# Designing a minibinder against a DUF6285 protein

The target is a DUF6285 domain-containing protein from Gammaproteobacteria.

Target sequence: MYSAPPHAQEMISALSRFIRNDVIPQLQPYQQFQSKVAINLLEILRREFHSRGEISERQRQRLQRILDSEVDDLAQLNSQLLDKLRGGDVTCTDMLVKRHIQQSLEENLSISNPRWLEPY

Starting binder: MKDKLEEYLELLFNWDEFLKQLLEAIEKDGSSKAADDEIVIFLESIENGRVDFGTAKRILEKIEEKEKKRK

Co-folded model of the target and the binder:
């Protein structure tokens, strides 16, 4: 396994800081706006690379519990839950299913828009 | 020339709005029937580890259409 630094999230963080601190101050207003959009996209990717492994493991564990399954493949687990929801065998009134959906939505938002998840 | 970065940000915004509305629907009163189809769509969208921004936009447009019909 290749594990030598820099990792993807570290490289993305360095690019974001360079654009924010060294490039943006030299740009005209419209280019500053475009560069801030680019930084936002880079930060989404940084959070994905940083957090996806932990998020996937939590999702796997919740699905294994819901499905009473020893399957390790997250895609297979998701497909099994989908089949049960489509067939009516489970619904989101099942507390474990409901909490899994809530947590999955929060996990996706934590990558794409974490500010929305902040408390009041 | 259309700015690709702005296009991608709009698609992400639509996806985020779908996620926010679905989360609120699930938290409100636990009304699962109104959210069941959207839950399936959400799970289908993340099943392959891919972000499908066009699907999120179409879903949000359909939700808005449903709200207009209820009014």
């Amino acid at each position: 396994m290749y594990s030598a630094p820099p990792h993807a999230q570290e490289m993305i963080s360095a690019l974001s800081r360079f654009i924010r601190n060294d490039v943006i101050p030299q740009l005209q207003p419209y280019q500053q706006f475009q560069s801030k959009v680019a930084i936002n996209l880079l930060e989404i990717l940084r959070r994905e690379f940083h957090s996806r492994g932990e998020i996937s493991e939590r999702q796997r564990q919740r699905l294994q519990r819901i499905l009473d399954s020893e399957v390790d493949d997250l895609a297979q687990l998701n497909s099994q839950l989908l089949d049960k929801l489509r067939g009516g065998d489970v619904t989101c009134t099942d507390m474990l299913v409901k909490r899994h959906i809530q947590q999955s939505l929060e996990e996706n938002l934590s990558i794409s828009n974490p500010r929305w998840l902040e408390p009041y | 020339m259309k700015d690709k970065l702005e296009e991608y940000l709009e698609l992400l915004f639509n996806w985020d709005e779908f996620l926010k509305q679905l989360l609120e629907a699930i938290e409100k009163d636990g009304s699962s029937k109104a959210a069941d189809d959207e839950i399936v769509i959400f799970l289908e969208s993340i099943e392959n580890g891919r972000v499908d921004f066009g699907t999120a936009k179409r879903i949000l447009e359909k939700i808005e259409e449903k709200e207009k019909k209820r009014k």

All structures and mutation effects here are computed predictions, not measurements.

## 1. Positions 12, 27 and 42

Problem: The starting binder is the first reference, the design to beat. How does it fare with Leu12 to Met and Glu27 to Lys in helix 1, plus Phe42 to His in helix 2?

Solution: The variant ranks worse and is dropped. In the reference, binder Leu12 rests against target Ile44, and binder Phe42 against target Ser104, Leu105 and Asn108. Lysine might relieve repulsion from target Glu106, while polar histidine might weaken hydrophobic packing. The variant has no reliable pose to check either idea against.

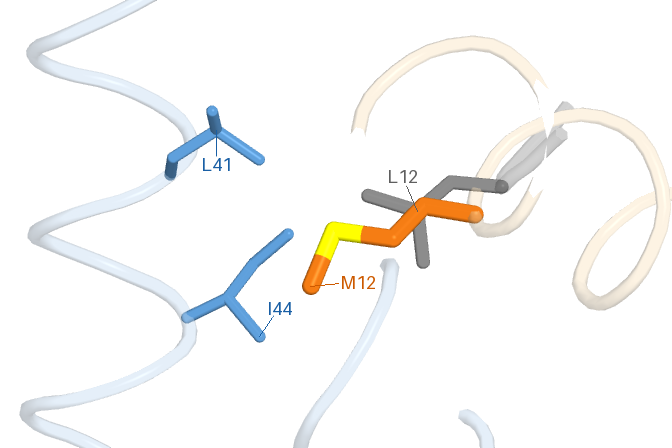
Binder Leu12 to Met, with the old side chain in gray, the new one in orange, and target Leu41 and Ile44 in blue. In every panel, a dashed line is a polar contact in that particular model; a bond that most other predictions lack is treated as absent in the text.

## 2. Position 47

Problem: What does Glu47 to Asn do in the binder's second helix?

Solution: It is predicted to be beneficial and enters the reference. Glutamate only leans on target Ser79, whereas asparagine hydrogen-bonds to it and also meets target Ala75 and Asn78. A shorter, uncharged side chain seems to fit this patch better.

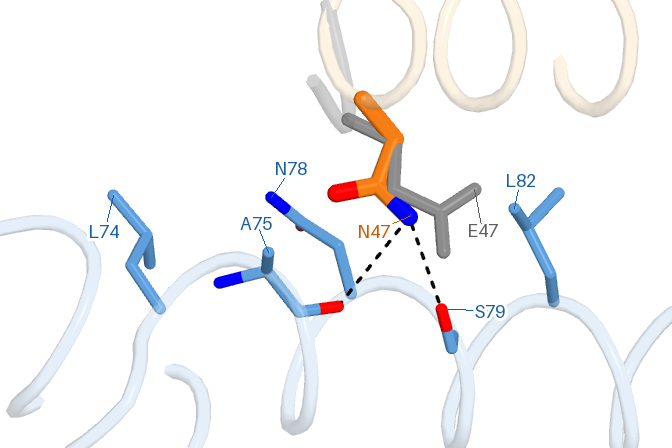
Binder Glu47 to Asn beside target Ala75, Asn78 and Ser79.

## 3. Positions 16, 19 and 32

Problem: How does the binder respond to Asp16 to Asn and Leu19 to Phe in helix 1, with Ser32 to Asn in the connecting loop?

Solution: It ranks far lower, so the reference stands. Binder Asp16 hydrogen-bonds to target Ser112, and binder Leu19 nestles against target Leu105, Asn108 and Leu109; the loop serine has no steady partner. A rigid ring may crowd the leucine's site, but the variant cannot be placed confidently and no mutation is isolated.

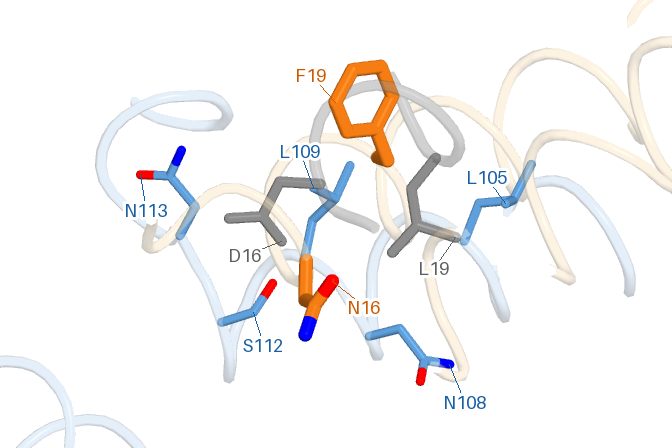
Binder Leu19 to Phe and Asp16 to Asn, overlaid on the reference pose, near target Leu105, Leu109 and Ser112.

## 4. Positions 3 and 19

Problem: What follows from Asp3 to Glu near the binder's N-terminus, together with Leu19 to Ala?

Solution: Predicted affinity is much lower, and neither is kept. Binder Asp3 hydrogen-bonds to target Gln34 in the reference, and lengthening it could disturb that bond. Alanine probably leaves target Leu105 and Leu109 poorly covered, although the new contacts are uncertain.

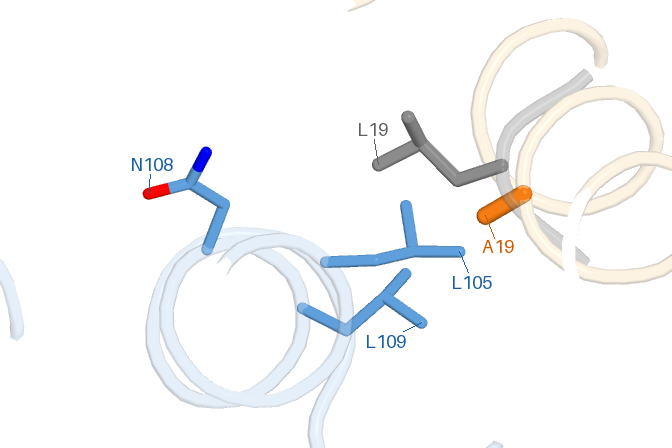
Binder Leu19 to Ala facing target Leu105, Asn108 and Leu109.

## 5. Position 19

Problem: What is the effect of binder Leu19 to Ser alone?

Solution: The mutation is predicted to be deleterious, so leucine stays. No dependable pose emerges, but this time the loss belongs to one position. A small hydroxyl side chain is presumably a poor substitute for a hydrophobic one that spans target Leu105 and Leu109.

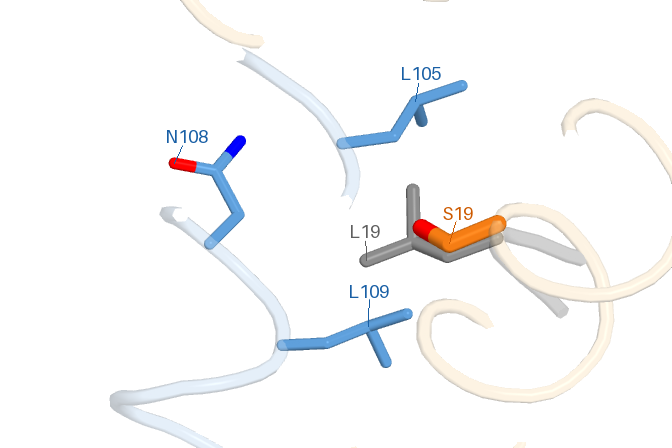
Binder Leu19 to Ser facing target Leu105, Asn108 and Leu109.

## 6. Positions 20, 42 and 44

Problem: Where does the binder rank with Lys20 to Leu in helix 1, and Phe42 to Trp and Glu44 to Asp in helix 2?

Solution: It ranks lower and is set aside. In the reference, binder Lys20 lies along target Leu109 and Trp116, while binder Glu44 touches target Leu82 and forms a salt bridge with target Arg86. Aspartate may be too short for that bridge, and tryptophan too bulky beside target Leu105. Without a trustworthy pose, both remain guesses.

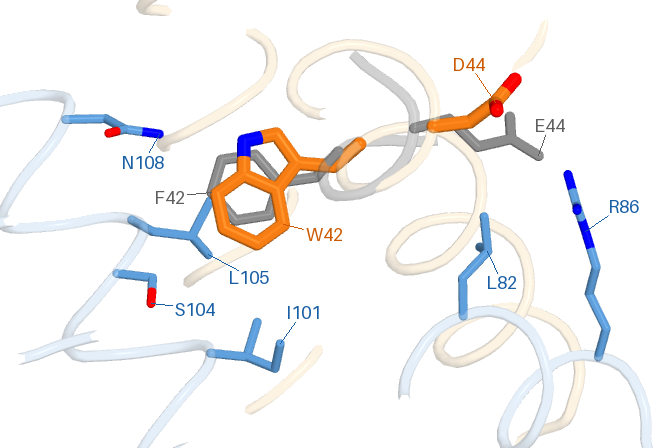
Binder Phe42 to Trp and Glu44 to Asp with target Leu82, Arg86, Ser104 and Leu105.

## 7. Positions 24 and 46

Problem: What happens with one mutation in each binder helix, Glu24 to Tyr and Ile46 to Asn?

Solution: The pair is inferior by the score and is discarded. Binder Glu24 contacts target Trp116, and binder Ile46 only grazes target Asn108. These modest contacts do not explain the loss, and the variant's placement is unresolved.

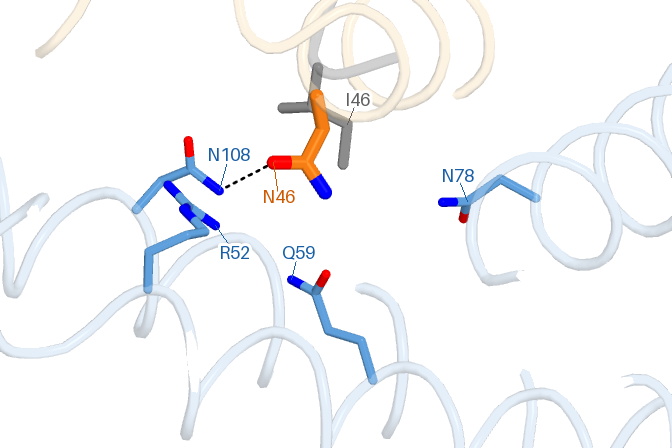
Binder Ile46 to Asn near target Asn78 and Asn108.

## 8. Positions 26, 39 and 44

Problem: How do Ile26 to Val in binder helix 1, and Ile39 to Phe and Glu44 to Asp in helix 2, act together?

Solution: They rank far worse, leaving the reference unchanged. Binder Ile26 meets target Lys98, Ile101 and Gln102, and binder Ile39 meets target Cys92 and Ile101, so both helices converge on one isoleucine. Shrinking one partner and enlarging the other may spoil that fit, and the salt bridge is again at risk. No reliable structure separates these possibilities.

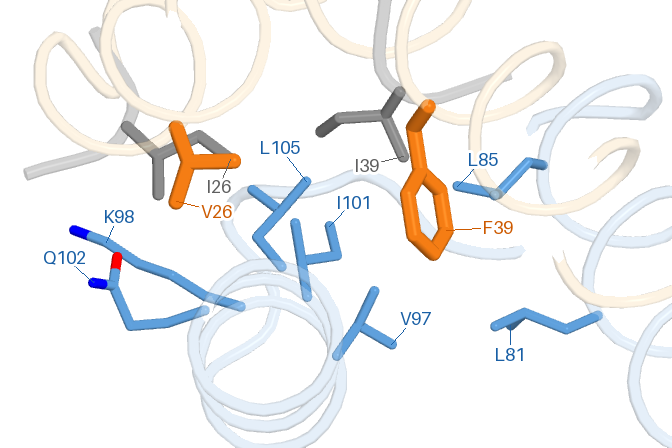
Binder Ile26 to Val and Ile39 to Phe around target Lys98, Ile101 and Gln102.

## 9. Position 20

Problem: What does binder Lys20 to Arg do on its own?

Solution: It is predicted to be neutral, and the reference keeps lysine. Both side chains lie against target Leu109 and Trp116, probably because each offers a long aliphatic stem beneath its positive charge.

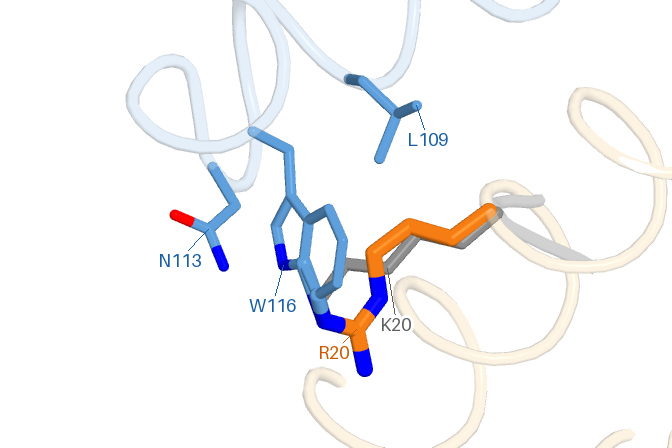
Binder Lys20 to Arg beside target Leu109, Asn113 and Trp116.

## 10. Positions 26, 30, 32 and 44

Problem: What if the binder combines Ile26 to Val and Glu44 to Met with the loop mutations Gly30 to Asp and Ser32 to Glu?

Solution: Predicted affinity is far lower, and all four are dropped. Methionine cannot form a salt bridge with target Arg86, and valine offers target Ile101 less surface. Neither loop residue has a steady target contact, though replacing glycine could strain the turn. The pose is too uncertain to point to a cause.

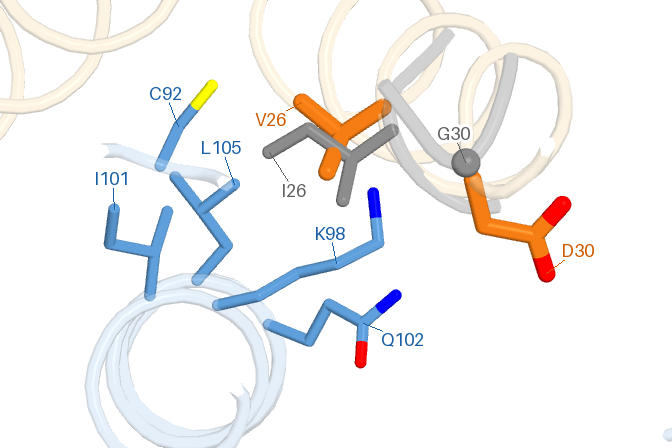
Binder Ile26 to Val and Gly30 to Asp with target Cys92, Lys98 and Ile101.

## 11. Positions 12, 31 and 32

Problem: How does binder Leu12 to Trp fare alongside Ser31 to Ile and Ser32 to Val in the loop?

Solution: This design ranks worse and is not adopted. Tryptophan keeps the contact with target Ile44 and reaches target Ser112, while binder position 31 loses a faint touch on target Thr93. Elsewhere, binder Glu6, Leu23 and Leu43 lose contacts with target Tyr30, Trp116 and Ile101, respectively. The large ring may shift the binder, buying a local contact at the expense of distant ones.

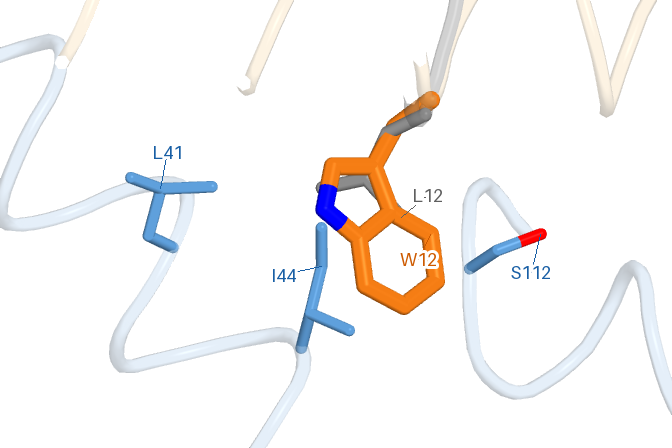
Binder Leu12 to Trp among target Leu41, Ile44 and Ser112.

## 12. Positions 16, 27 and 47

Problem: What comes of Asp16 to Ser, Glu27 to Arg and Asn47 to Ile in the binder's helices?

Solution: The combination ranks higher and becomes the reference. Binder Arg27 turns repulsion from target Glu106 into a salt bridge, and binder Ser16 preserves the hydrogen bond to target Ser112. Binder Ile47 gives up a hydrogen bond but lies against target Asn78, Ser79 and Leu82. Packing also grows around target Leu41, while contacts with target Tyr30, Asn108 and Trp116 are lost.

Charge matching plausibly helps, but it is not isolated, and lysine at position 27 does not rescue the combination in step 1.

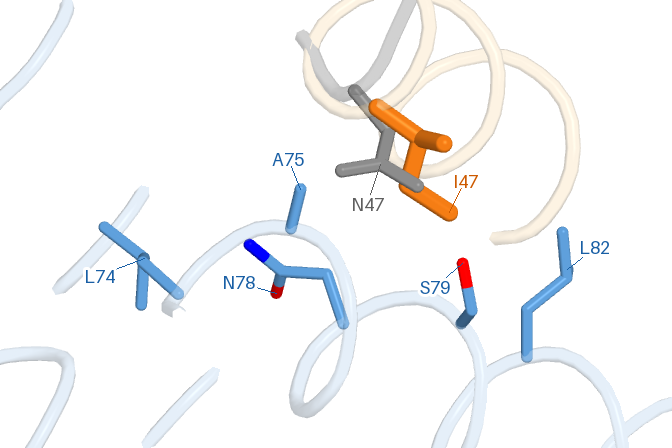
Binder Asn47 to Ile beside target Asn78, Ser79 and Leu82.

## 13. Positions 26 and 40

Problem: How does the binder rank with Ile26 to Leu in helix 1 and Val40 to Lys in helix 2?

Solution: It ranks better, and both mutations carry forward. Binder Leu26 still meets target Ile101 and Gln102, and now makes backbone hydrogen bonds with target Lys98 and Gln102. Binder Lys40 retains valine's contacts with target Leu82 and Arg86 and adds target Leu85, presumably through its longer stem. Either mutation could account for the gain.

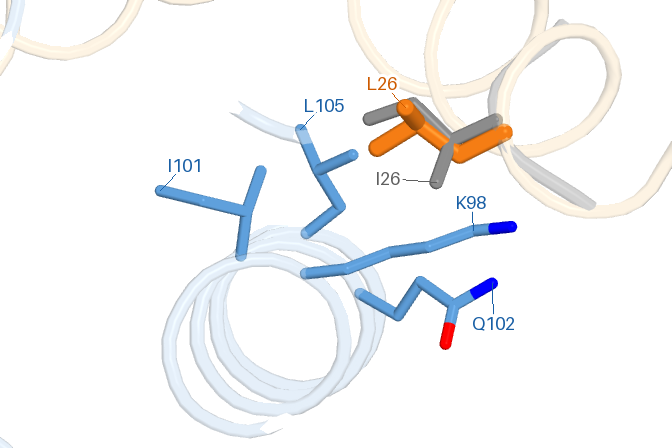
Binder Ile26 to Leu against target Lys98, Ile101 and Gln102.

## 14. Positions 3, 19, 35 and 38

Problem: What results from binder Asp3 to Thr and Leu19 to Met, plus Ala35 to Thr and Glu38 to Ala early in helix 2?

Solution: Predicted affinity is higher, making this the reference. Binder Thr3 keeps the hydrogen bond to target Gln34 and adds packing there. Binder Thr35 gains a contact with target Cys92, while position 38 still has no steady partner. Binder Met19 holds all of leucine's contacts, suggesting that a flexible hydrophobic chain suits this site. Binder Glu6 also gains a hydrogen bond to target Gln34, and binder Asp36 reaches target Thr91. The credit belongs to the set.

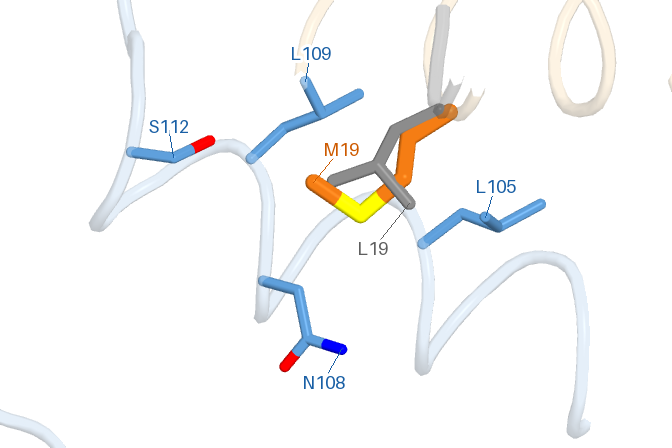
Binder Leu19 to Met facing target Leu105, Asn108 and Leu109.

## 15. Positions 16 and 36

Problem: What do Ser16 to Pro in binder helix 1 and Asp36 to Asn in helix 2 do?

Solution: Together they are predicted to be deleterious, so the reference holds. Binder Asn36 reproduces aspartate's packing against target Thr91 and Cys92, and its hydrogen bond to the cysteine's backbone. Proline loses the bond to target Ser112, and binder Thr3 lets go of target Gln34. Proline is the likelier cause, since it lacks a hydroxyl and tends to distort helices.

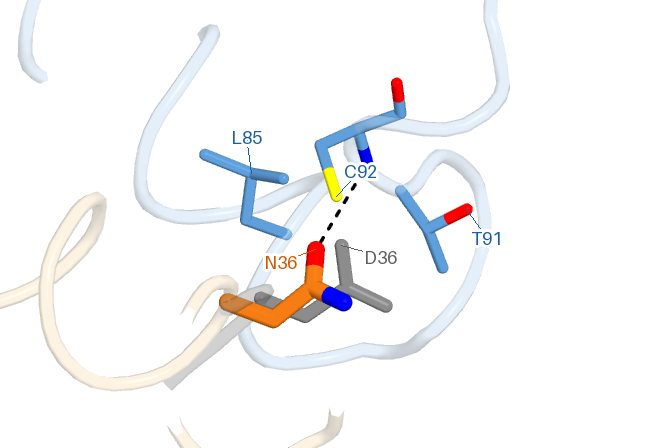
Binder Asp36 to Asn near target Leu85, Thr91 and Cys92.

## 16. Position 42

Problem: How does binder Phe42 to Ser fare alone?

Solution: It ranks far worse, and phenylalanine stays. The ring covers target Ile101, Ser104 and Leu105, whereas serine only brushes the two hydrophobic residues. Binder Phe13 also loses target Trp116, and a new contact between binder Leu43 and target Ile101 does not compensate. The ring appears to be a central anchor.

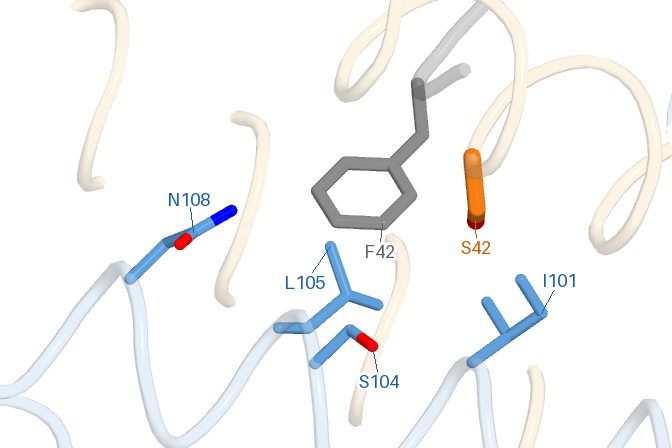
Binder Phe42 to Ser opposite target Ile101, Ser104 and Leu105.

## The resulting design

The best design comes from step 14 and ranks far above the start, with a confidently predicted interface. It accumulates the mutations of steps 12, 13 and 14, with binder Ile47 replacing the asparagine from step 2.

Final binder: MKTKLEEYLELLFNWSEFMKQLLEALRKDGSSKATDDAIKIFLESIINGRVDFGTAKRILEKIEEKEKKRK

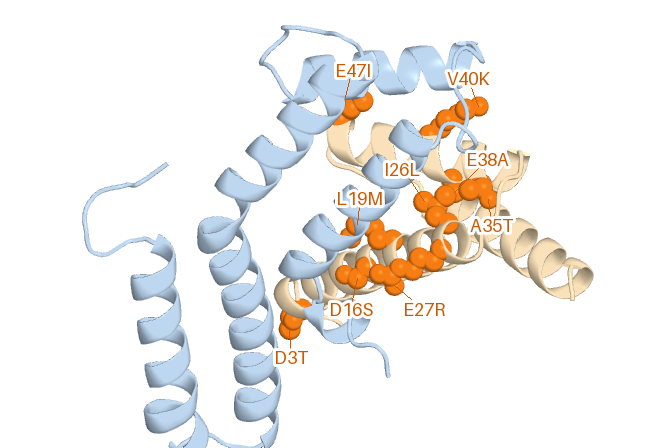
The whole final complex, with the target in pale blue, the binder in pale orange, and side chains that differ from the start as orange spheres.

## What this target wants

The predictions favor hydrophobic cover over target Ile101, Leu105 and Leu109. Single mutations support phenylalanine at binder position 42 and a sizable aliphatic side chain at 19, where methionine also fits. Binder Leu22, Leu23, Leu26 and Ile39 complete this surface, while binder Leu5, Tyr8, Leu9 and Leu12 cover the target helix from Val37 to Ile44.

Around this core, mostly on evidence from combined mutations, they favor binder Arg27 opposite target Glu106, binder Glu44 opposite target Arg86, and small hydrogen-bonding residues at binder positions 3 and 16. Long lysine-like stems suit binder positions 20 and 40, and an uncharged side chain suits 47.

They disfavor serine at binder positions 19 and 42. Less certainly, they argue against alanine at 19, large rings at 12, 19 or 39, other rings at 42, proline at 16, valine at 26, and shortening or removing the acid at 44.